Reshaping a nanobody against an acetolactate synthase regulatory domain

The target, an acetolactate synthase 3 regulatory subunit domain protein from Chromatiales: MNHTLRMTIQKVEGAIIRLLGLIERRGFSVTGMNAHADEAAQRVEITVHVNSSGRSIETLAKQIEKLYDVHSVACLTAAEPRPVLKESVAC

The starting binder, a nanobody: QVQLVESGGGLVQAGDSLRLSCAASGRTDNIPAMAWFRQAPGKEREFVAAILLISGRTYYADSVRGRFTISKDNAKNTVNLRMNSLKSEDTAIYYCAAEDVFGRPNRNSPSSYAYWGQGTQVTVSS

A model of the two together, with the target as the first chain:
Amino acid sequence: MNHTLRMTIQKVEGAIIRLLGLIERRGFSVTGMNAHADEAAQRVEITVHVNSSGRSIETLAKQIEKLYDVHSVACLTAAEPRPVLKESVAC
Amino acid sequence: QVQLVESGGGLVQAGDSLRLSCAASGRTDNIPAMAWFRQAPGKEREFVAAILLISGRTYYADSVRGRFTISKDNAKNTVNLRMNSLKSEDTAIYYCAAEDVFGRPNRNSPSSYAYWGQGTQVTVSS
Repeated sequence: MNHTLRMTIQKVEGAIIRLLGLIERRGFSVTGMNAHADEAAQRVEITVHVNSSGRSIETLAKQIEKLYDVHSVACLTAAEPRPVLKESVAC
Repeated sequence: QVQLVESGGGLVQAGDSLRLSCAASGRTDNIPAMAWFRQAPGKEREFVAAILLISGRTYYADSVRGRFTISKDNAKNTVNLRMNSLKSEDTAIYYCAAEDVFGRPNRNSPSSYAYWGQGTQVTVSS
């Protein structure tokens, strides 16, 4: 199952690596990512696409929320197909 | 790009219960938290309660702790505020607010919320 994690994290040494390390250590495959540093605010806006292979994205997202470096997390799971529209579901 | 619509306000008597709902639509994948604020006549908008949409962790103002319960329904992108044991002091316009994941972090402050509903009136008579 595919998920998109959108996060704002503190722009400090090692923050991105600690985040990605947690994701991979929990068994999620990272299938894409992008990051934008806001130098004035000292924050990084990061989006990570993951494949869960049956693991709980809710558990991962809760663990990410607890990281010192992480200001906020939002999560999108691809909805079950509907013929008229594509839906987003918060995790 | 997020729209918030409140419902459930009204006139009730002291001691009654009331349930407010807030439905979010649009780009809800950028919303890590939602909150309720309220504004009584002549007062500034004050924090009532907030909920993290991933974990369900909740936060309450001291004035409502134990009486109000914030909850979420992620399938419907809605957040509810159950208000029990209402007092005349709870009379206010109640506003739903949503944080943007790329916004400023301070969940007790109105300035940290990017999206706001139009508000719903709650009036508690003695």

We number residues sequentially along each chain, without an antibody scheme. The site combines a helical face of the target, around A61, K62 and E65, with strands carrying R6, M7, R43, E45 and H71 through L76. The binder's CDR2 meets the helix, while CDR1 and CDR3 meet the strands.

Every structure and verdict here is computed, and none is measured in an assay. Each candidate carries one or two swaps in the binder and is compared with the reference, the best design so far.

Candidate 1. We begin with I54F+E99D. In CDR2, I54 rests against target A61, K62 and V73; in CDR3, E99 grazes target S72. The pair is predicted to impair binding. The complex has no reliable placement, so we cannot tell which swap is responsible.

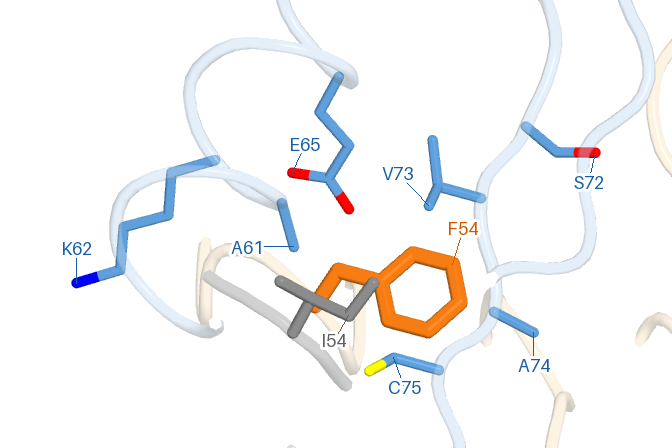
I54F overlaid on the earlier design's pose, with the old side chain gray, the new one orange, and target residues including A61, K62 and V73 blue. Each close-up shows one of several predicted models, with close polar atoms joined by dashes; the text counts only contacts that most of the models share.

Candidate 2. Next is P32S in CDR1, where the proline leans on target S72. This comes out ahead in the prediction and becomes the reference. Serine only brushes target S72 and V73, and binder G103 loses its backbone hydrogen bond to target R43. The contacts do not explain the gain, though a small, less rigid residue may help the loop settle.

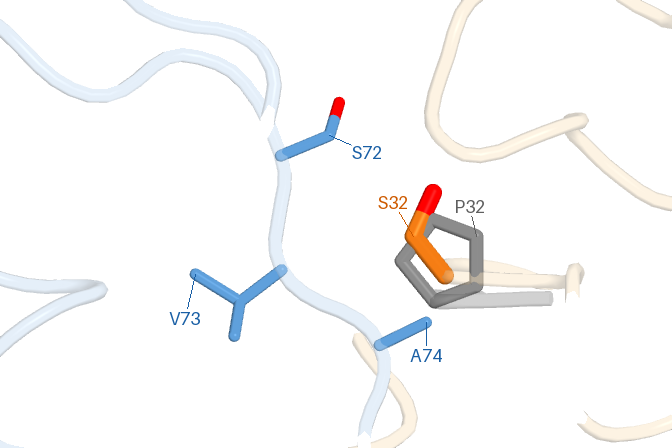
P32S beside target S72, V73 and A74.

Candidate 3. Now take I54L+R104D. I54 touches target A61, K62 and V73, while R104 in CDR3 lies against the likewise positive target R43. The candidate falls behind in the prediction. Aspartate removes the like-charge pairing but hardly reaches R43, and leucine trades target K62 for C75. Their effects cannot be separated here.

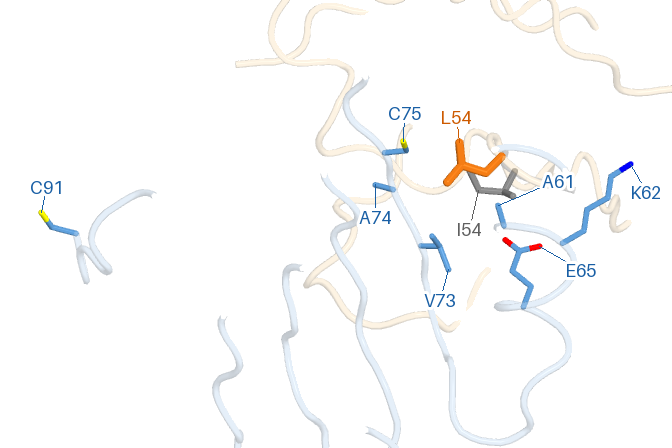
I54L among target A61, K62, V73 and C75.

Candidate 4. Here I54L stands alone, replacing the isoleucine against target A61, K62 and V73. It is predicted to impair binding. Leucine keeps A61 and reaches target C75, but leaves K62 and V73. The two side chains are isomers, so the position of the branch probably matters.

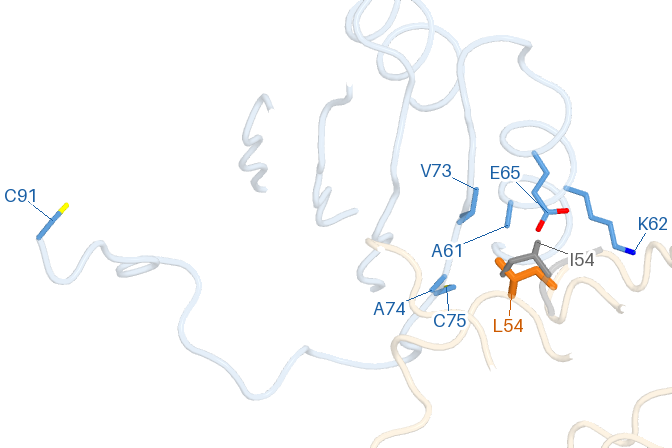
I54L with target A61, K62, V73 and C75.

Candidate 5. I54L+F102H pairs that swap with one in CDR3, where F102 lies on target R6, M7 and E45 and makes a backbone hydrogen bond to target R43. It comes out far behind in the prediction, with an uncertain pose. A smaller, more polar ring may add to leucine's cost.

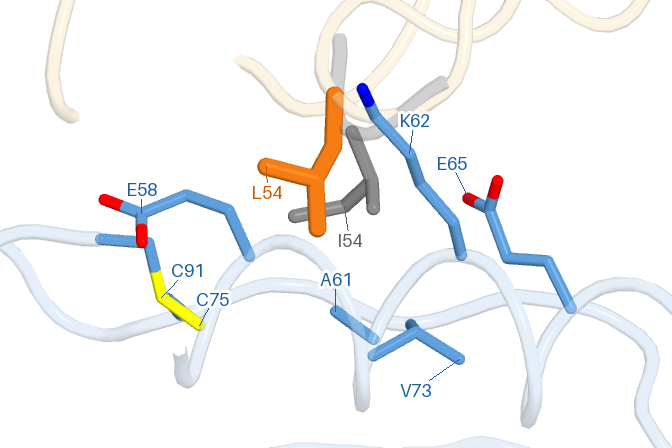
I54L near target A61, K62, E65 and V73.

Candidate 6. F102T+R107N changes that same phenylalanine and a CDR3 arginine that hydrogen-bonds to the backbone of target H71. Together they are predicted to impair binding severely. No dependable pose emerges. Both replacements are shorter and might not reach their partners, but neither is tested alone.

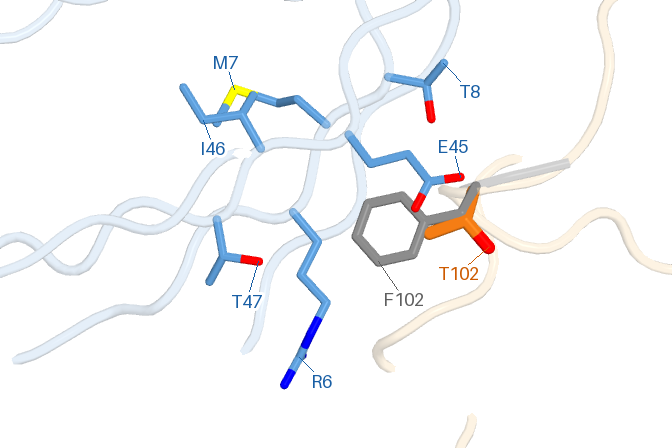
F102T laid onto the earlier design's pose, by target R6, M7 and E45.

Candidate 7. Consider N30T+R104D. N30 in CDR1 skims target R6 and A74, and R104 still sits against target R43. The pair is predicted to improve binding, and both swaps join P32S in the reference. Threonine keeps the same faint contacts, while aspartate only grazes R43. Relief of charge repulsion is plausible, although neither swap can take sole credit.

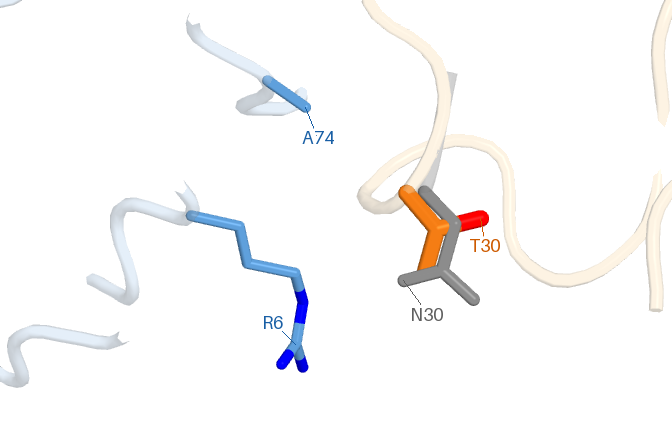
N30T beside target R6 and A74.

Candidate 8. We apply I54L to this reference, whose isoleucine touches target A61, K62, E65 and V73. The prediction puts it far behind. Leucine gains target C75 but leaves K62 and E65. Binder S55 picks up K62 yet loses its backbone hydrogen bond to E65, suggesting that the swap disturbs the neighboring loop too.

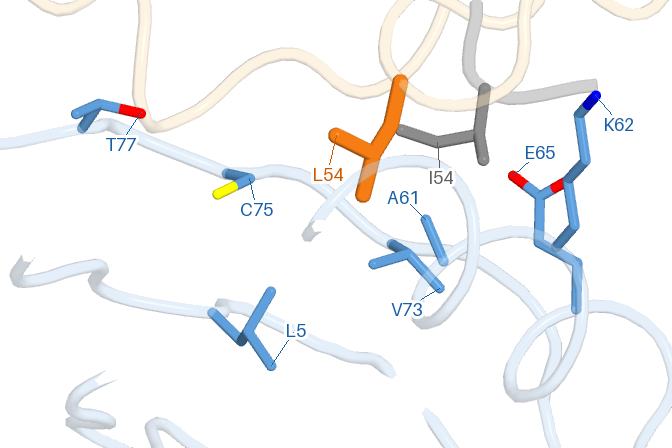
I54L amid target A61, K62, E65, V73 and C75.

Candidate 9. S32V replaces a serine in light contact with target S72, V73 and A74. It is predicted to impair binding sharply. The pose is too uncertain to read, though a branched, nonpolar side chain may be awkward here.

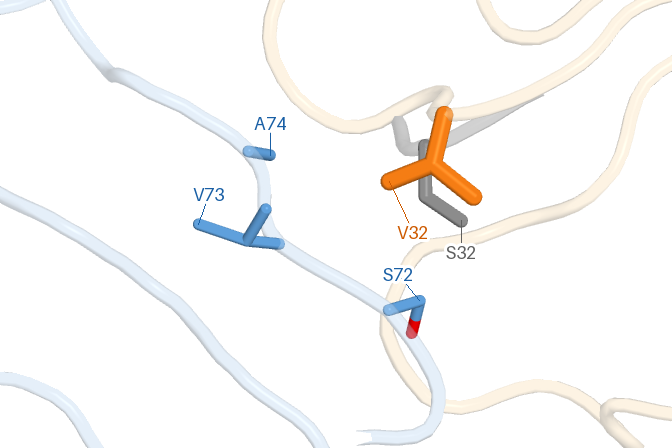
S32V next to target S72, V73 and A74.

Candidate 10. I54F puts a ring where isoleucine meets target A61, K62, E65 and V73. This comes out behind in the prediction. Phenylalanine leaves K62 and E65 for target A74 and C75, and binder S32 settles against target S72. The extra bulk seems to favor the strand at the helix's expense.

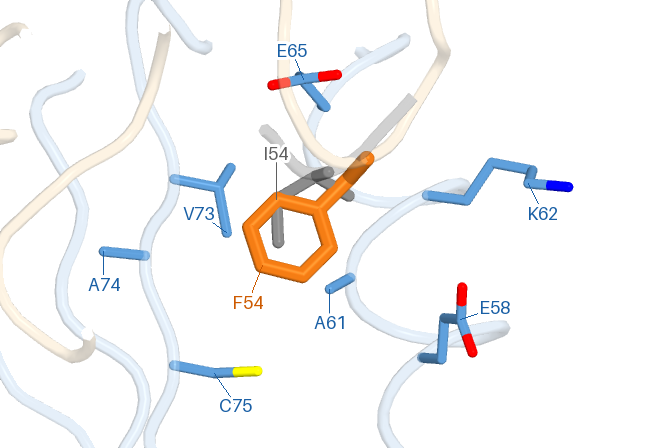
I54F among target A61, K62, E65, V73, A74 and C75.

Candidate 11. F102Y adds a hydroxyl to the ring lying on target R6, M7 and E45. The swap is predicted to impair binding. Tyrosine keeps those contacts and even hydrogen-bonds to target T47. The contacts leave the loss unexplained; perhaps the bond does not repay stripping water from the hydroxyl.

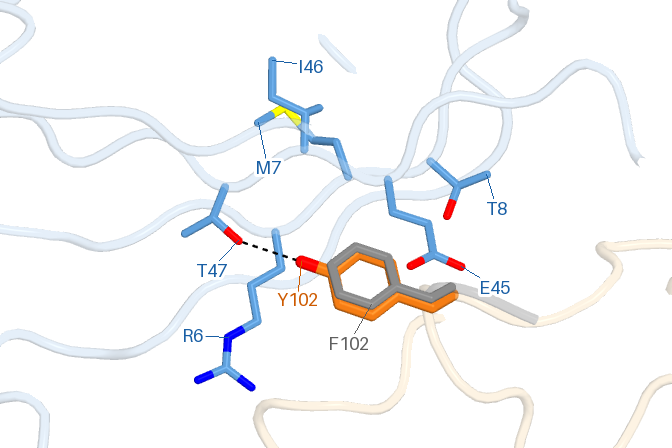
F102Y with target R6, M7, E45 and T47.

Candidate 12. Now V101L, in CDR3. Valine nestles among target R6, M7, S72, V73 and A74, and its backbone hydrogen-bonds to target T8. The candidate lands far behind in the prediction, without a trustworthy pose. So enclosed a position probably has no room for another carbon.

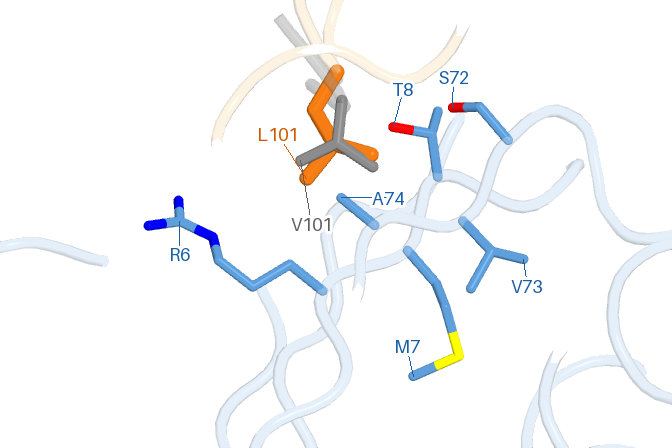
V101L surrounded by target R6, M7, T8, S72, V73 and A74.

Candidate 13. S32V+I54L changes the serine brushing target S72, V73 and A74 and the isoleucine bridging helix and strand. It is predicted to impair binding. Valine presses on target S72 and A74, leucine holds the helix but loses target V73, and binder S55 loses its backbone bond to target E65. Curiously, the pair costs less than either swap alone on this reference, so the effects are not additive.

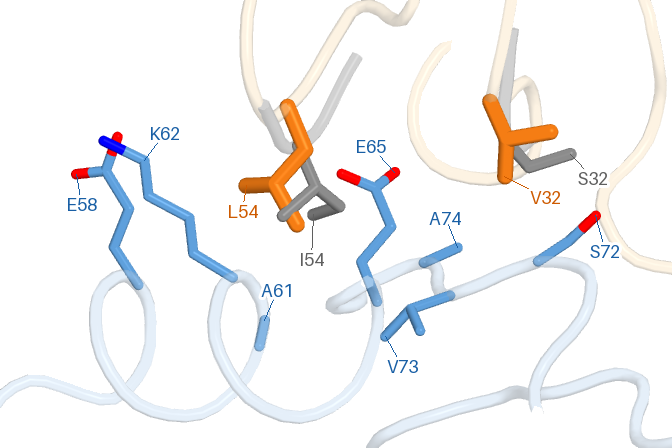
S32V+I54L with target A61, K62, E65, S72, V73 and A74.

Candidate 14. D29N neutralizes a CDR1 aspartate that forms a salt bridge with target R6 and touches target L76. It comes out behind in the prediction. Asparagine keeps L76 but loses the bridge, a likely cost when nothing else compensates.

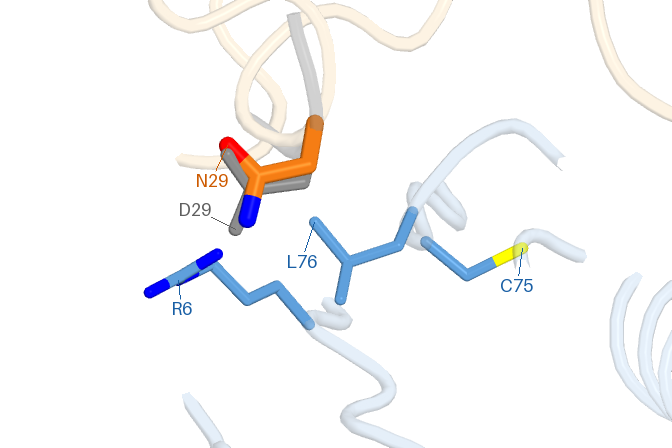
D29N near target R6 and L76.

Candidate 15. D29Q+I54L replaces that salt-bridging aspartate and the isoleucine against target A61, K62, E65 and V73. The combination is predicted to impair binding greatly, and its pose is unresolved. I54L alone already costs heavily, so we learn little about glutamine.

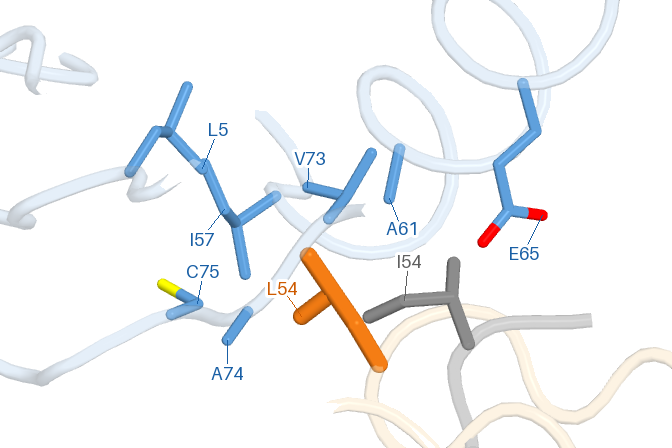
I54L near target A61, E65, V73 and C75.

Candidate 16. F102M puts a flexible chain in place of the ring on target R6, M7 and E45. In the prediction, it falls far behind. Both the methionine and binder V101 lose target M7. New hydrogen bonds from binder D29 to target T77, and binder R27 moving off target R6, do not compensate. The flat ring probably helps seat CDR3.

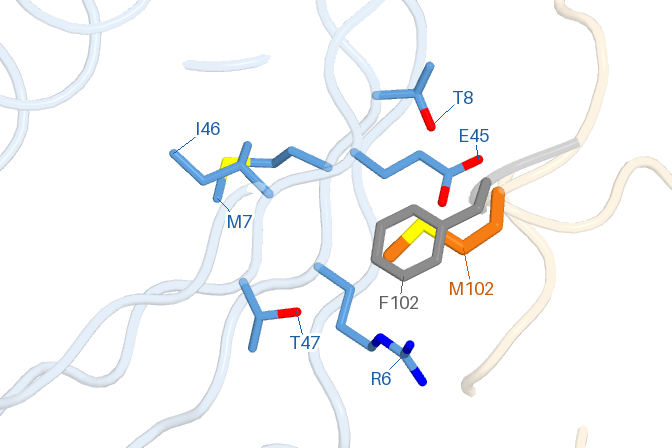
F102M beside target R6, M7 and E45.

Candidate 17. S55L changes a CDR2 serine that hydrogen-bonds to target E65 through both side chain and backbone. It is predicted to improve binding and enters the reference. Leucine keeps the backbone bond and lies across target K62, E65 and K66. Those charged residues have long hydrocarbon stems, and covering them likely outweighs the lost hydroxyl bond.

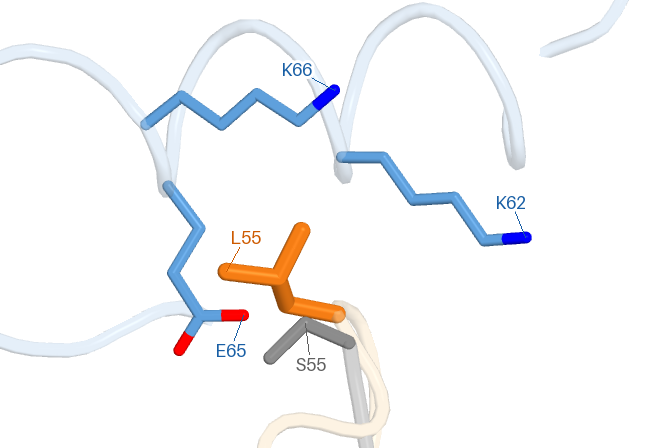
S55L with target K62, E65 and K66.

Candidate 18. D29Q+E99Q neutralizes two acids: D29, paired with target R6 and touching target L76, and E99, now hydrogen-bonded to target S72. The pair comes out ahead in the prediction, and both swaps are kept. Q29 retains only L76, and Q99 has no consistent target contact. Lost bonds do not explain a gain, and we cannot credit either swap, but the salt bridge appears dispensable in this setting.

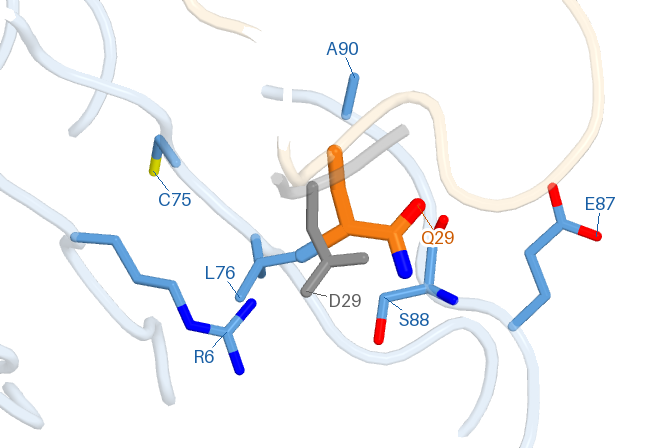
D29Q near target R6 and L76.

The best design overall carries D29Q+N30T+P32S+S55L+E99Q+R104D: QVQLVESGGGLVQAGDSLRLSCAASGRTQTISAMAWFRQAPGKEREFVAAILLILGRTYYADSVRGRFTISKDNAKNTVNLRMNSLKSEDTAIYYCAAQDVFGDPNRNSPSSYAYWGQGTQVTVSS

It comes out far ahead of the start in the prediction, with a confidently modelled interface.

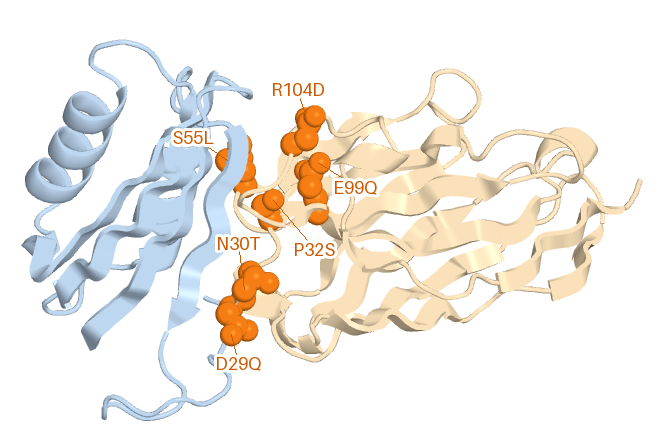
The whole final complex, with the target pale blue, the binder pale orange, and side chains that differ from the start as orange spheres.

So what does this target want? The predictions favor a closely fitted nonpolar core. On the strands, that means the binder's compact V101 among target R6, M7 and S72 to A74, and its plain aromatic F102 over target R6, M7 and E45. At the helix, they favor the binder's beta-branched I54 bridging target A61, K62 and V73, with L55 covering target K62, E65 and K66. Backbone hydrogen bonds, from binder V101 to target T8 and binder L55 to target E65, accompany this packing, and binder R107 bonds to target H71 and S72.

At the edges, the predictions favor a small serine at binder position 32 and, only as pairs, T30 with D104 and Q29 with Q99. They argue against leucine or phenylalanine at binder position 54, leucine at 101, valine at 32, asparagine alone at 29, and every replacement tried for F102. Here an added hydrogen bond is no guarantee of better predicted binding, and even a small change in the core's shape can be costly.